The surface this binder covers on the Flavobacterium YhcG N-terminal domain-containing protein is almost entirely helical. It combines a polar stretch, built around a glutamate and two glutamines, with a hydrophobic patch of valines and aromatic side chains. The binder is a 117-residue nanobody.

Target sequence: MHLQKQFLEITTLIANAKQKAYQAVNRELVSLYWNIGEYVSQQVEAKAWGKSVVSELSKFIQETEPNITGFSPQNIWRMKQFYETYNNLPKLSPLVREITWTNNLLLLPCKSIEEKAFESTGEYRKNVI

Starting nanobody: QVQLQESGGGLVQPGGSLRLSCAASGFTFSDANMRWYRQAPGEEREFVAFISRTGITPNYADSVKGRFTISRDNGKNTLYLQMNSLKPEDTAVYFCVASQQFGGLSWGQGTQVTVSS

In silico complex, binder last:
């Protein structure tokens, strides 16, 4: 009890360092998803990519990075949605970089019946709509 | 703050060539995806070409494939469009467009290209 404030100084330093590390990793991950989303969006707009190409991309990523997770076809389509949603909202887009990908998925609106049918994000999204 | 200045437009005969340049400043050019758009009188802006920040695989509108080449020089902060085998239907104002991560699209003022006998 006497040293609790002094020990809290050290545990606070530890917690702050861990939080900064988590934020840095999250920022890089969300930035990557933005870049992938823009590229996919551009390829679809230019009619260079059809719906099956995203599944092929997902397979190629797994072959190149066998231990990677988070690049299902459904999640890649969500990266496209993420970019398209916030690219036209420049006041908000820097803020969403600091939010976890899971929380960004909760904020995204559903876009189309085709995207809803393709996505396997679960019943939460169906219930929100 | 973002500045995009196109140059290299002009009057050219059908079958001729032009090279457009776009000088960029006010952002990290090497982090941006870049595009060319064009707008003919009375028409909406039309996508012409795209080059990603990596430059690995550009895309083109079908109307310009095989005739136009987009490129970038990150050391000079400059985007290029080489236009060969020009046709009268290529007559338009050509716009340089930059996409910053989380920053939306920035447009240049445009440069006029006129293809006429």
């Amino acid at each position: 009890m006497h040293l609790q404030k002094q020990f809290l100084e050290i545990t606070t330093l530890i917690a702050n360092a861990k939080q900064k590390a988590y934020q840095a990793v999250n920022r890089e991950l969300v930035s990557l998803y933005w870049n992938i989303g823009e590229y996919v969006s551009q390829q679809v707009e230019a009619k260079a990519w059809g719906k099956s190409v995203v599944s092929e991309l997902s397979k190629f990523i797994q072959e190149t990075e066998p231990n990677i997770t988070g690049f299902s076809p459904q999640n890649i389509w969500r990266m496209k949605q993420f970019y398209e949603t916030y690219n036209n909202l420049p006041k908000l887009s820097p803020l969403v970089r600091e939010i976890t990908w899971t929380n960004n998925l909760l904020l995204l609106p559903c876009k189309s019946i085709e995207e809803k049918a393709f996505e396997s994000t679960g019943e939460y999204r169906k219930n929100v709509i | 703050q973002v500045q995009l200045q196109e140059s290299g437009g002009g009057l050219v005969q059908p079958g001729g060539s032009l090279r457009l340049s776009c000088a960029a400043s006010g952002f990290t050019f090497s982090d941006a995806n870049m595009r060319w758009y064009r707008q003919a009188p009375g028409e909406e802006r039309e996508f012409v070409a795209f080059i990603s920040r990596t430059g690995i695989t550009p895309n083109y509108a079908d109307s310009v494939k095989g005739r136009f080449t987009i490129s970038r020089d990150n050391g000079k902060n400059t985007l290029y469009l080489q236009m060969n085998s020009l046709k009268p239907e290529d007559t338009a104002v050509y716009f340089c467009v930059a996409s910053q991560q989380f920053g939306g699209l920035s447009w240049g003022q445009g440069t006029q290209v006129t293809v006429s006998s």

Every structure and binding outcome here is computed rather than measured. Numbering runs sequentially along each chain, without an antibody scheme.

In the starting model, the nanobody's CDR1 meets target E38 and Q42, CDR2 lies along target N35 to A46, and CDR3 reaches the patch around target W34. Each mutant is built from and compared with the reference, the best design so far. Substitutions are always in the binder.

The first mutant combines S52R and R53M in CDR2, where S52 rests against target Y39 and R53 hydrogen-bonds to target N35. Benchmarked against the reference, it ranks lower for predicted binding. R52 still meets target Y39, but binder F50 no longer does, and M53 finds no lasting partner. The lost hydrogen bond may contribute, although the two substitutions cannot be separated.

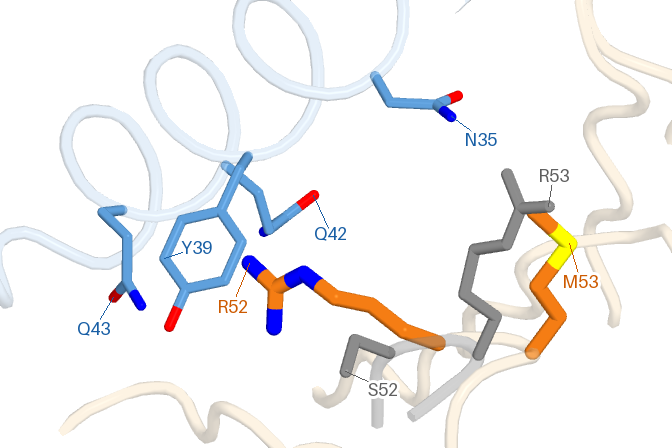
S52R and R53M are shown with old side chains in gray, new ones in orange, and target N35, Y39, Q42 and Q43 in blue. These views use one predicted model apiece and draw its polar contacts as dashes; the text goes by what most predictions agree on, which may be fewer bonds.

F102Y alters a CDR3 ring nestled among target V30, S31, W34, F82, S93, V96 and R97, with its backbone hydrogen-bonded to S93. The binder bearing it is predicted to hold the target less well than the reference. Tyrosine keeps most contacts but loses target F82. New hydrogen bonds, from Y102 to the target S31 backbone and from binder T57 to target Y39, do not compensate. This largely nonpolar pocket probably accommodates a hydroxyl poorly.

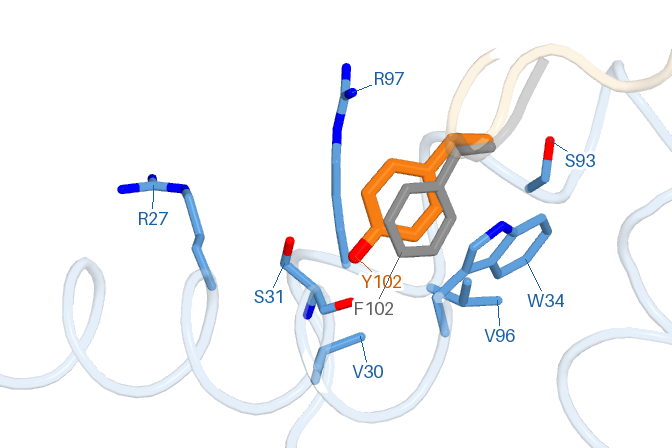
F102Y is shown among target V30, S31, W34, S93, V96 and R97.

N59Q and F102Q change that same ring together with a CDR2 asparagine that hydrogen-bonds to target Q43 and touches target A46. The computed binding verdict is strongly unfavorable. No reliable arrangement of the complex emerges, so new contacts cannot be read. A polar amide in the hydrophobic pocket is a plausible cause, but lengthening residue 59 could also matter.

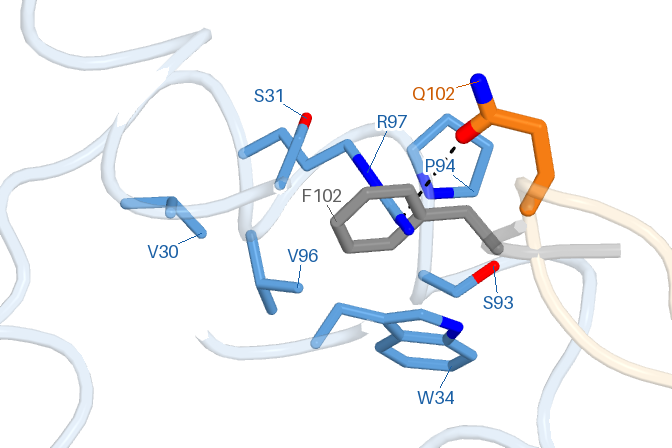
F102Q is shown with target V30, W34, S93, V96 and R97.

Q101M and G103E both lie in CDR3. Q101 leans on target S31 and W34 and hydrogen-bonds to target N35 and the S31 backbone, while G103 only grazes target P90 and S93. The predicted consequence for complex formation is a gain, and this mutant becomes the reference. M101 gives up the hydrogen bonds but lies against target S31, W34 and N35, whereas E103 remains marginal. A flexible nonpolar chain may suit the tryptophan better than an amide, though neither substitution is tested alone.

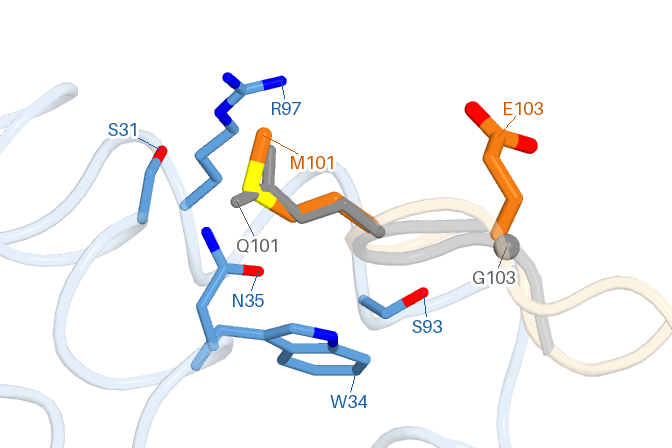
Q101M and G103E are shown with target S31, W34, N35, S93 and R97.

F50I replaces a CDR2 ring that contacts target Y39 and Q42. Introduced into the binder, it compromises predicted affinity. Isoleucine reaches only target Q42. Binder F47 and R35 both lose their contacts with that glutamine, and R35 gains a hydrogen bond to target Y83. The broad ring seems to help organize its neighbors in a way the smaller, branched chain does not.

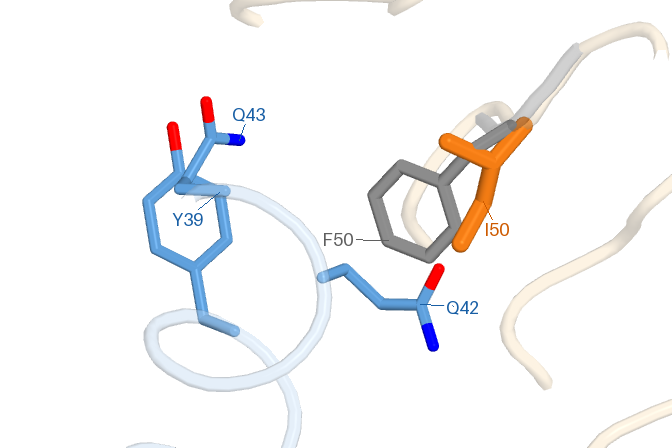
F50I is shown beside target Y39, Q42 and Q43.

F102L and L105I change the pocket phenylalanine and a CDR3 leucine that just brushes target N87. This binder underperforms the reference in modelled binding. L102 touches only target P94 and R97, while binder M101 takes over the contacts with target F82 and S93. Other contacts shift too, and binder S99 loses its hydrogen bond to target E38. Leucine apparently fails to seat the loop as the ring does, though L105I may contribute.

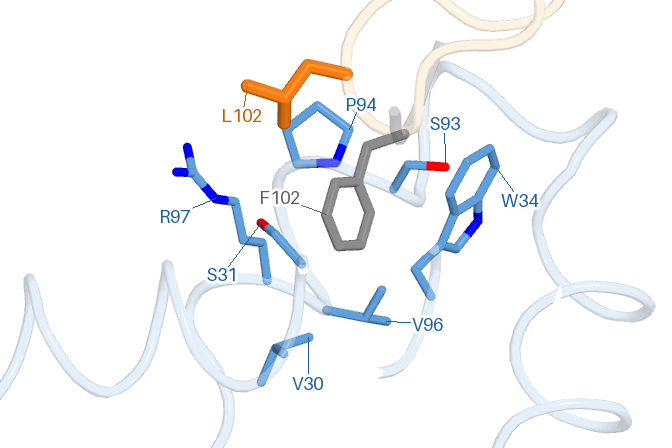
F102L is shown with target V30, W34, S93, P94 and R97.

N33F, in CDR1, replaces an asparagine that touches and hydrogen-bonds to target E38. Set against the reference, the mutant ranks higher for predicted binding and is carried forward. F33 spans target E38 and Y39, while binder F50 gives up its contact with that tyrosine. The wider aromatic surface probably outweighs the lost hydrogen bond, especially as the glutamate has other polar partners.

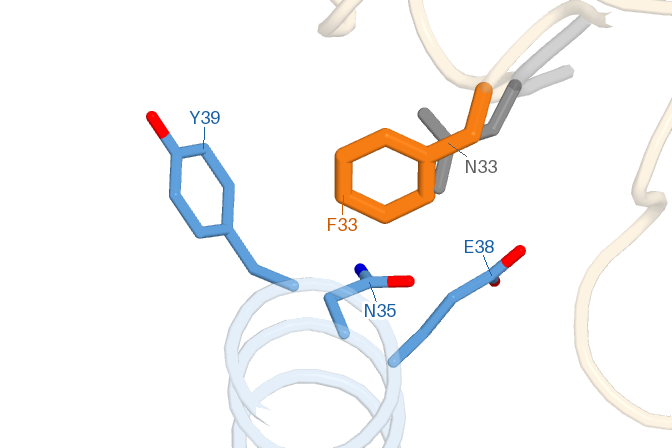
N33F is shown beside target N35, E38 and Y39.

R53F and F102Y alter a CDR2 arginine, by now scarcely touching target N35, and the pocket ring. The binder bearing both is expected to attach more weakly than the reference. F53 makes no persistent contact, and Y102 retains only target R97, with binder M101 spreading onto target V30 and R97. This fits the earlier suggestion that the pocket disfavors tyrosine, although R53F may share the cost.

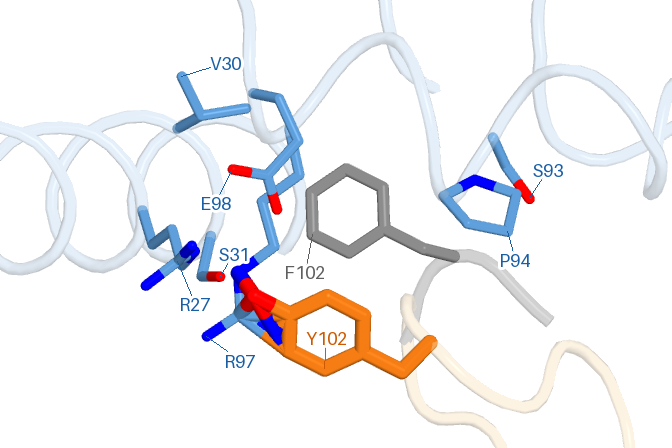
F102Y is shown with target V30, S31, S93, P94 and R97.

R35Y replaces the CDR1 arginine that forms a salt bridge with target E38 and a hydrogen bond with target Q42. Here the predicted verdict on binding is strongly unfavorable. Y35 hydrogen-bonds to both residues, but the salt bridge is gone, as is a bond from binder N59 to target Q42. Neutral hydrogen bonds seem a poor replacement for a positive charge facing the glutamate.

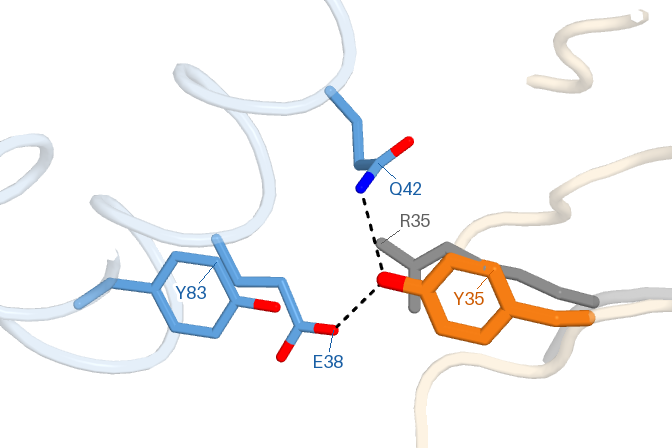
R35Y is shown with target E38, Q42 and Y83.

F50L and G104E change the ring resting on target Q42 and a CDR3 glycine that skims target N87. The computed effect on complex formation is a large loss, and the binder cannot be placed with confidence. Removing the ring may hurt as it does in F50I, and replacing glycine may restrict the loop, but there are no dependable contacts to check.

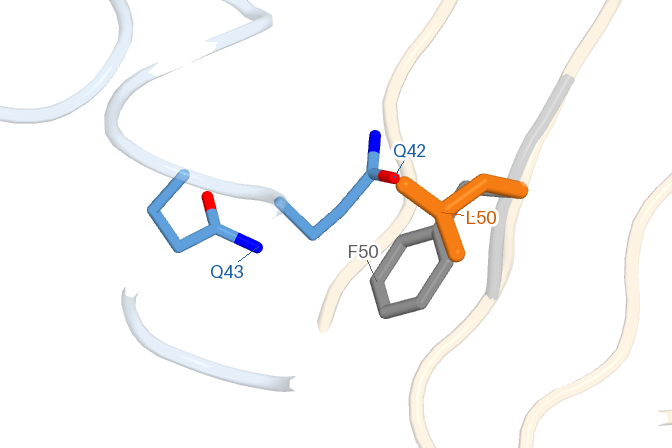
F50L is laid onto the reference pose beside target Q42 and Q43.

R35T and F50P replace the arginine paired with target E38 and the ring beside target Q42. Together they give a severely compromised predicted affinity, with no trustworthy binding geometry. Threonine is short and uncharged, and proline can disturb a beta strand, so either could be responsible.

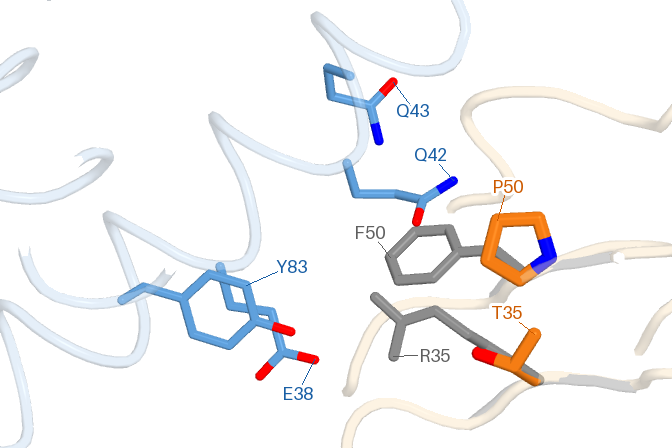
R35T and F50P are laid onto the reference pose with target E38, Q42, Q43 and Y83.

F33D puts aspartate in place of the ring covering target E38 and Y39. This binder falls far short of the reference in predicted binding, and its placement is uncertain. Aspartate probably both sacrifices packing and repels the target glutamate.

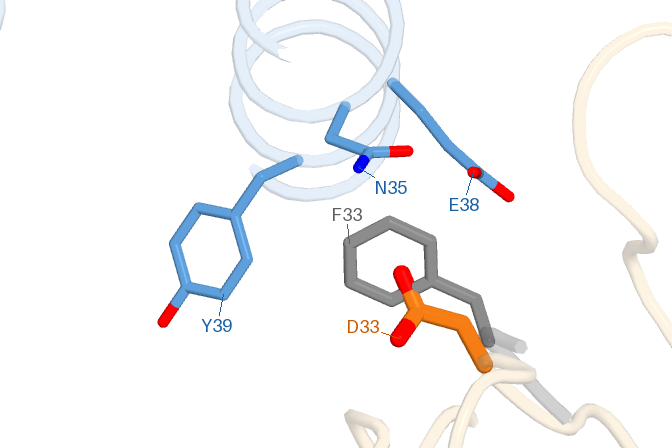
F33D is shown with target N35, E38 and Y39.

I56S in CDR2 and Q100E in CDR3 alter residues with no sustained target contact. Compared with the reference, the mutant ranks lower for predicted binding. Neither new residue engages the target either, so the contacts do not explain the result.

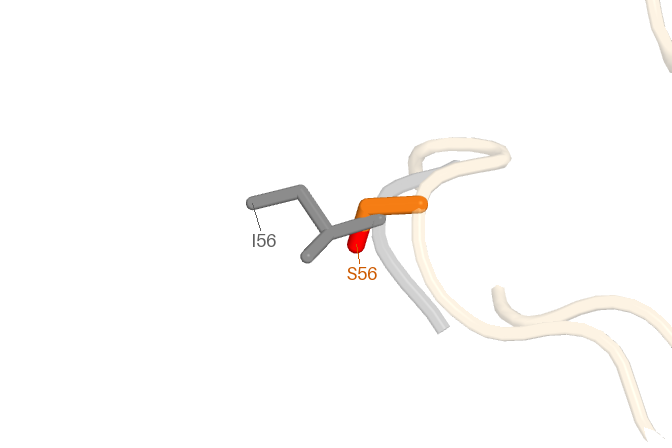
I56S is shown with no target residue near enough to draw.

F33L and F50Y change the ring over target E38 and Y39 and the ring against target Q42. The binder bearing them is predicted to hold the target far less well than the reference, and no convincing complex forms. Leucine may cover the helix less fully, or the added hydroxyl may crowd its neighbors, but their shares are unknown.

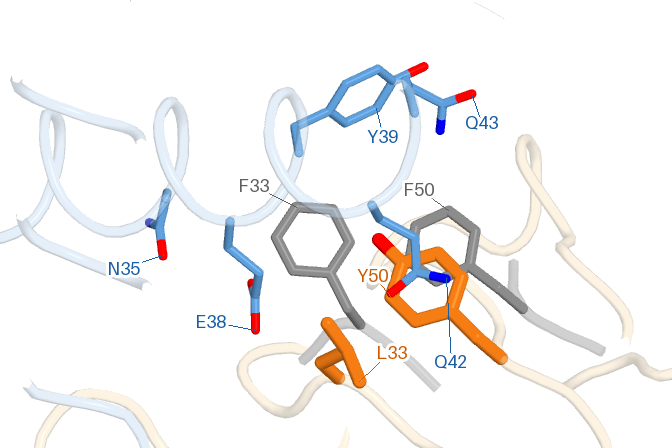
F33L and F50Y are shown with target N35, E38, Y39, Q42 and Q43.

D31E and E103W alter a CDR1 aspartate with no regular target partner and the CDR3 glutamate at the fringe of target P90 and S93. The computed binding verdict is favorable, making this mutant the reference. E31 remains unengaged, while W103 settles against target P94 and R97, and binder M101 loses touch with target S31. An indole can stack on both proline and arginine, so tryptophan is the likelier contributor, although it is not tested alone.

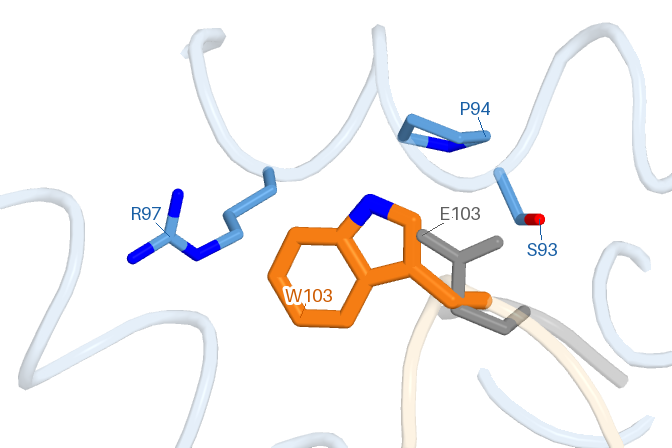
E103W is shown with target S93, P94 and R97.

That mutant is the best design overall. It carries D31E, N33F, Q101M and G103W relative to the start, ranks far above it for predicted binding, and has a confidently modelled interface.

Final nanobody: QVQLQESGGGLVQPGGSLRLSCAASGFTFSEAFMRWYRQAPGEEREFVAFISRTGITPNYADSVKGRFTISRDNGKNTLYLQMNSLKPEDTAVYFCVASQMFWGLSWGQGTQVTVSS

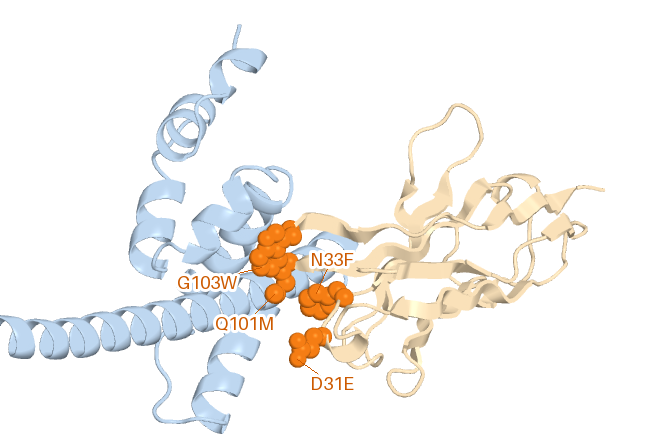
The whole final complex is shown with the target in pale blue, the binder in pale orange, and side chains that differ from the start as orange spheres.

On this target's polar stretch, the predictions favor a positively charged arginine at binder position 35, facing target E38 and Q42. They favor phenylalanine at binder position 33 to cover target N35, E38 and Y39, and at binder position 50 to rest on target Q42. Binder T57, N59 and S99 add hydrogen bonds, though their individual worth is untested.

On the hydrophobic patch, the predictions favor phenylalanine at binder position 102. With less certainty, because each arrives with a second substitution, they also favor methionine at 101 against target W34 and tryptophan at 103 against target P94 and R97. They argue against removing the binder's charge at 35, placing an acid at 33, giving up the ring at 50, or making residue 102 smaller or more polar, even where the change offers a new hydrogen bond.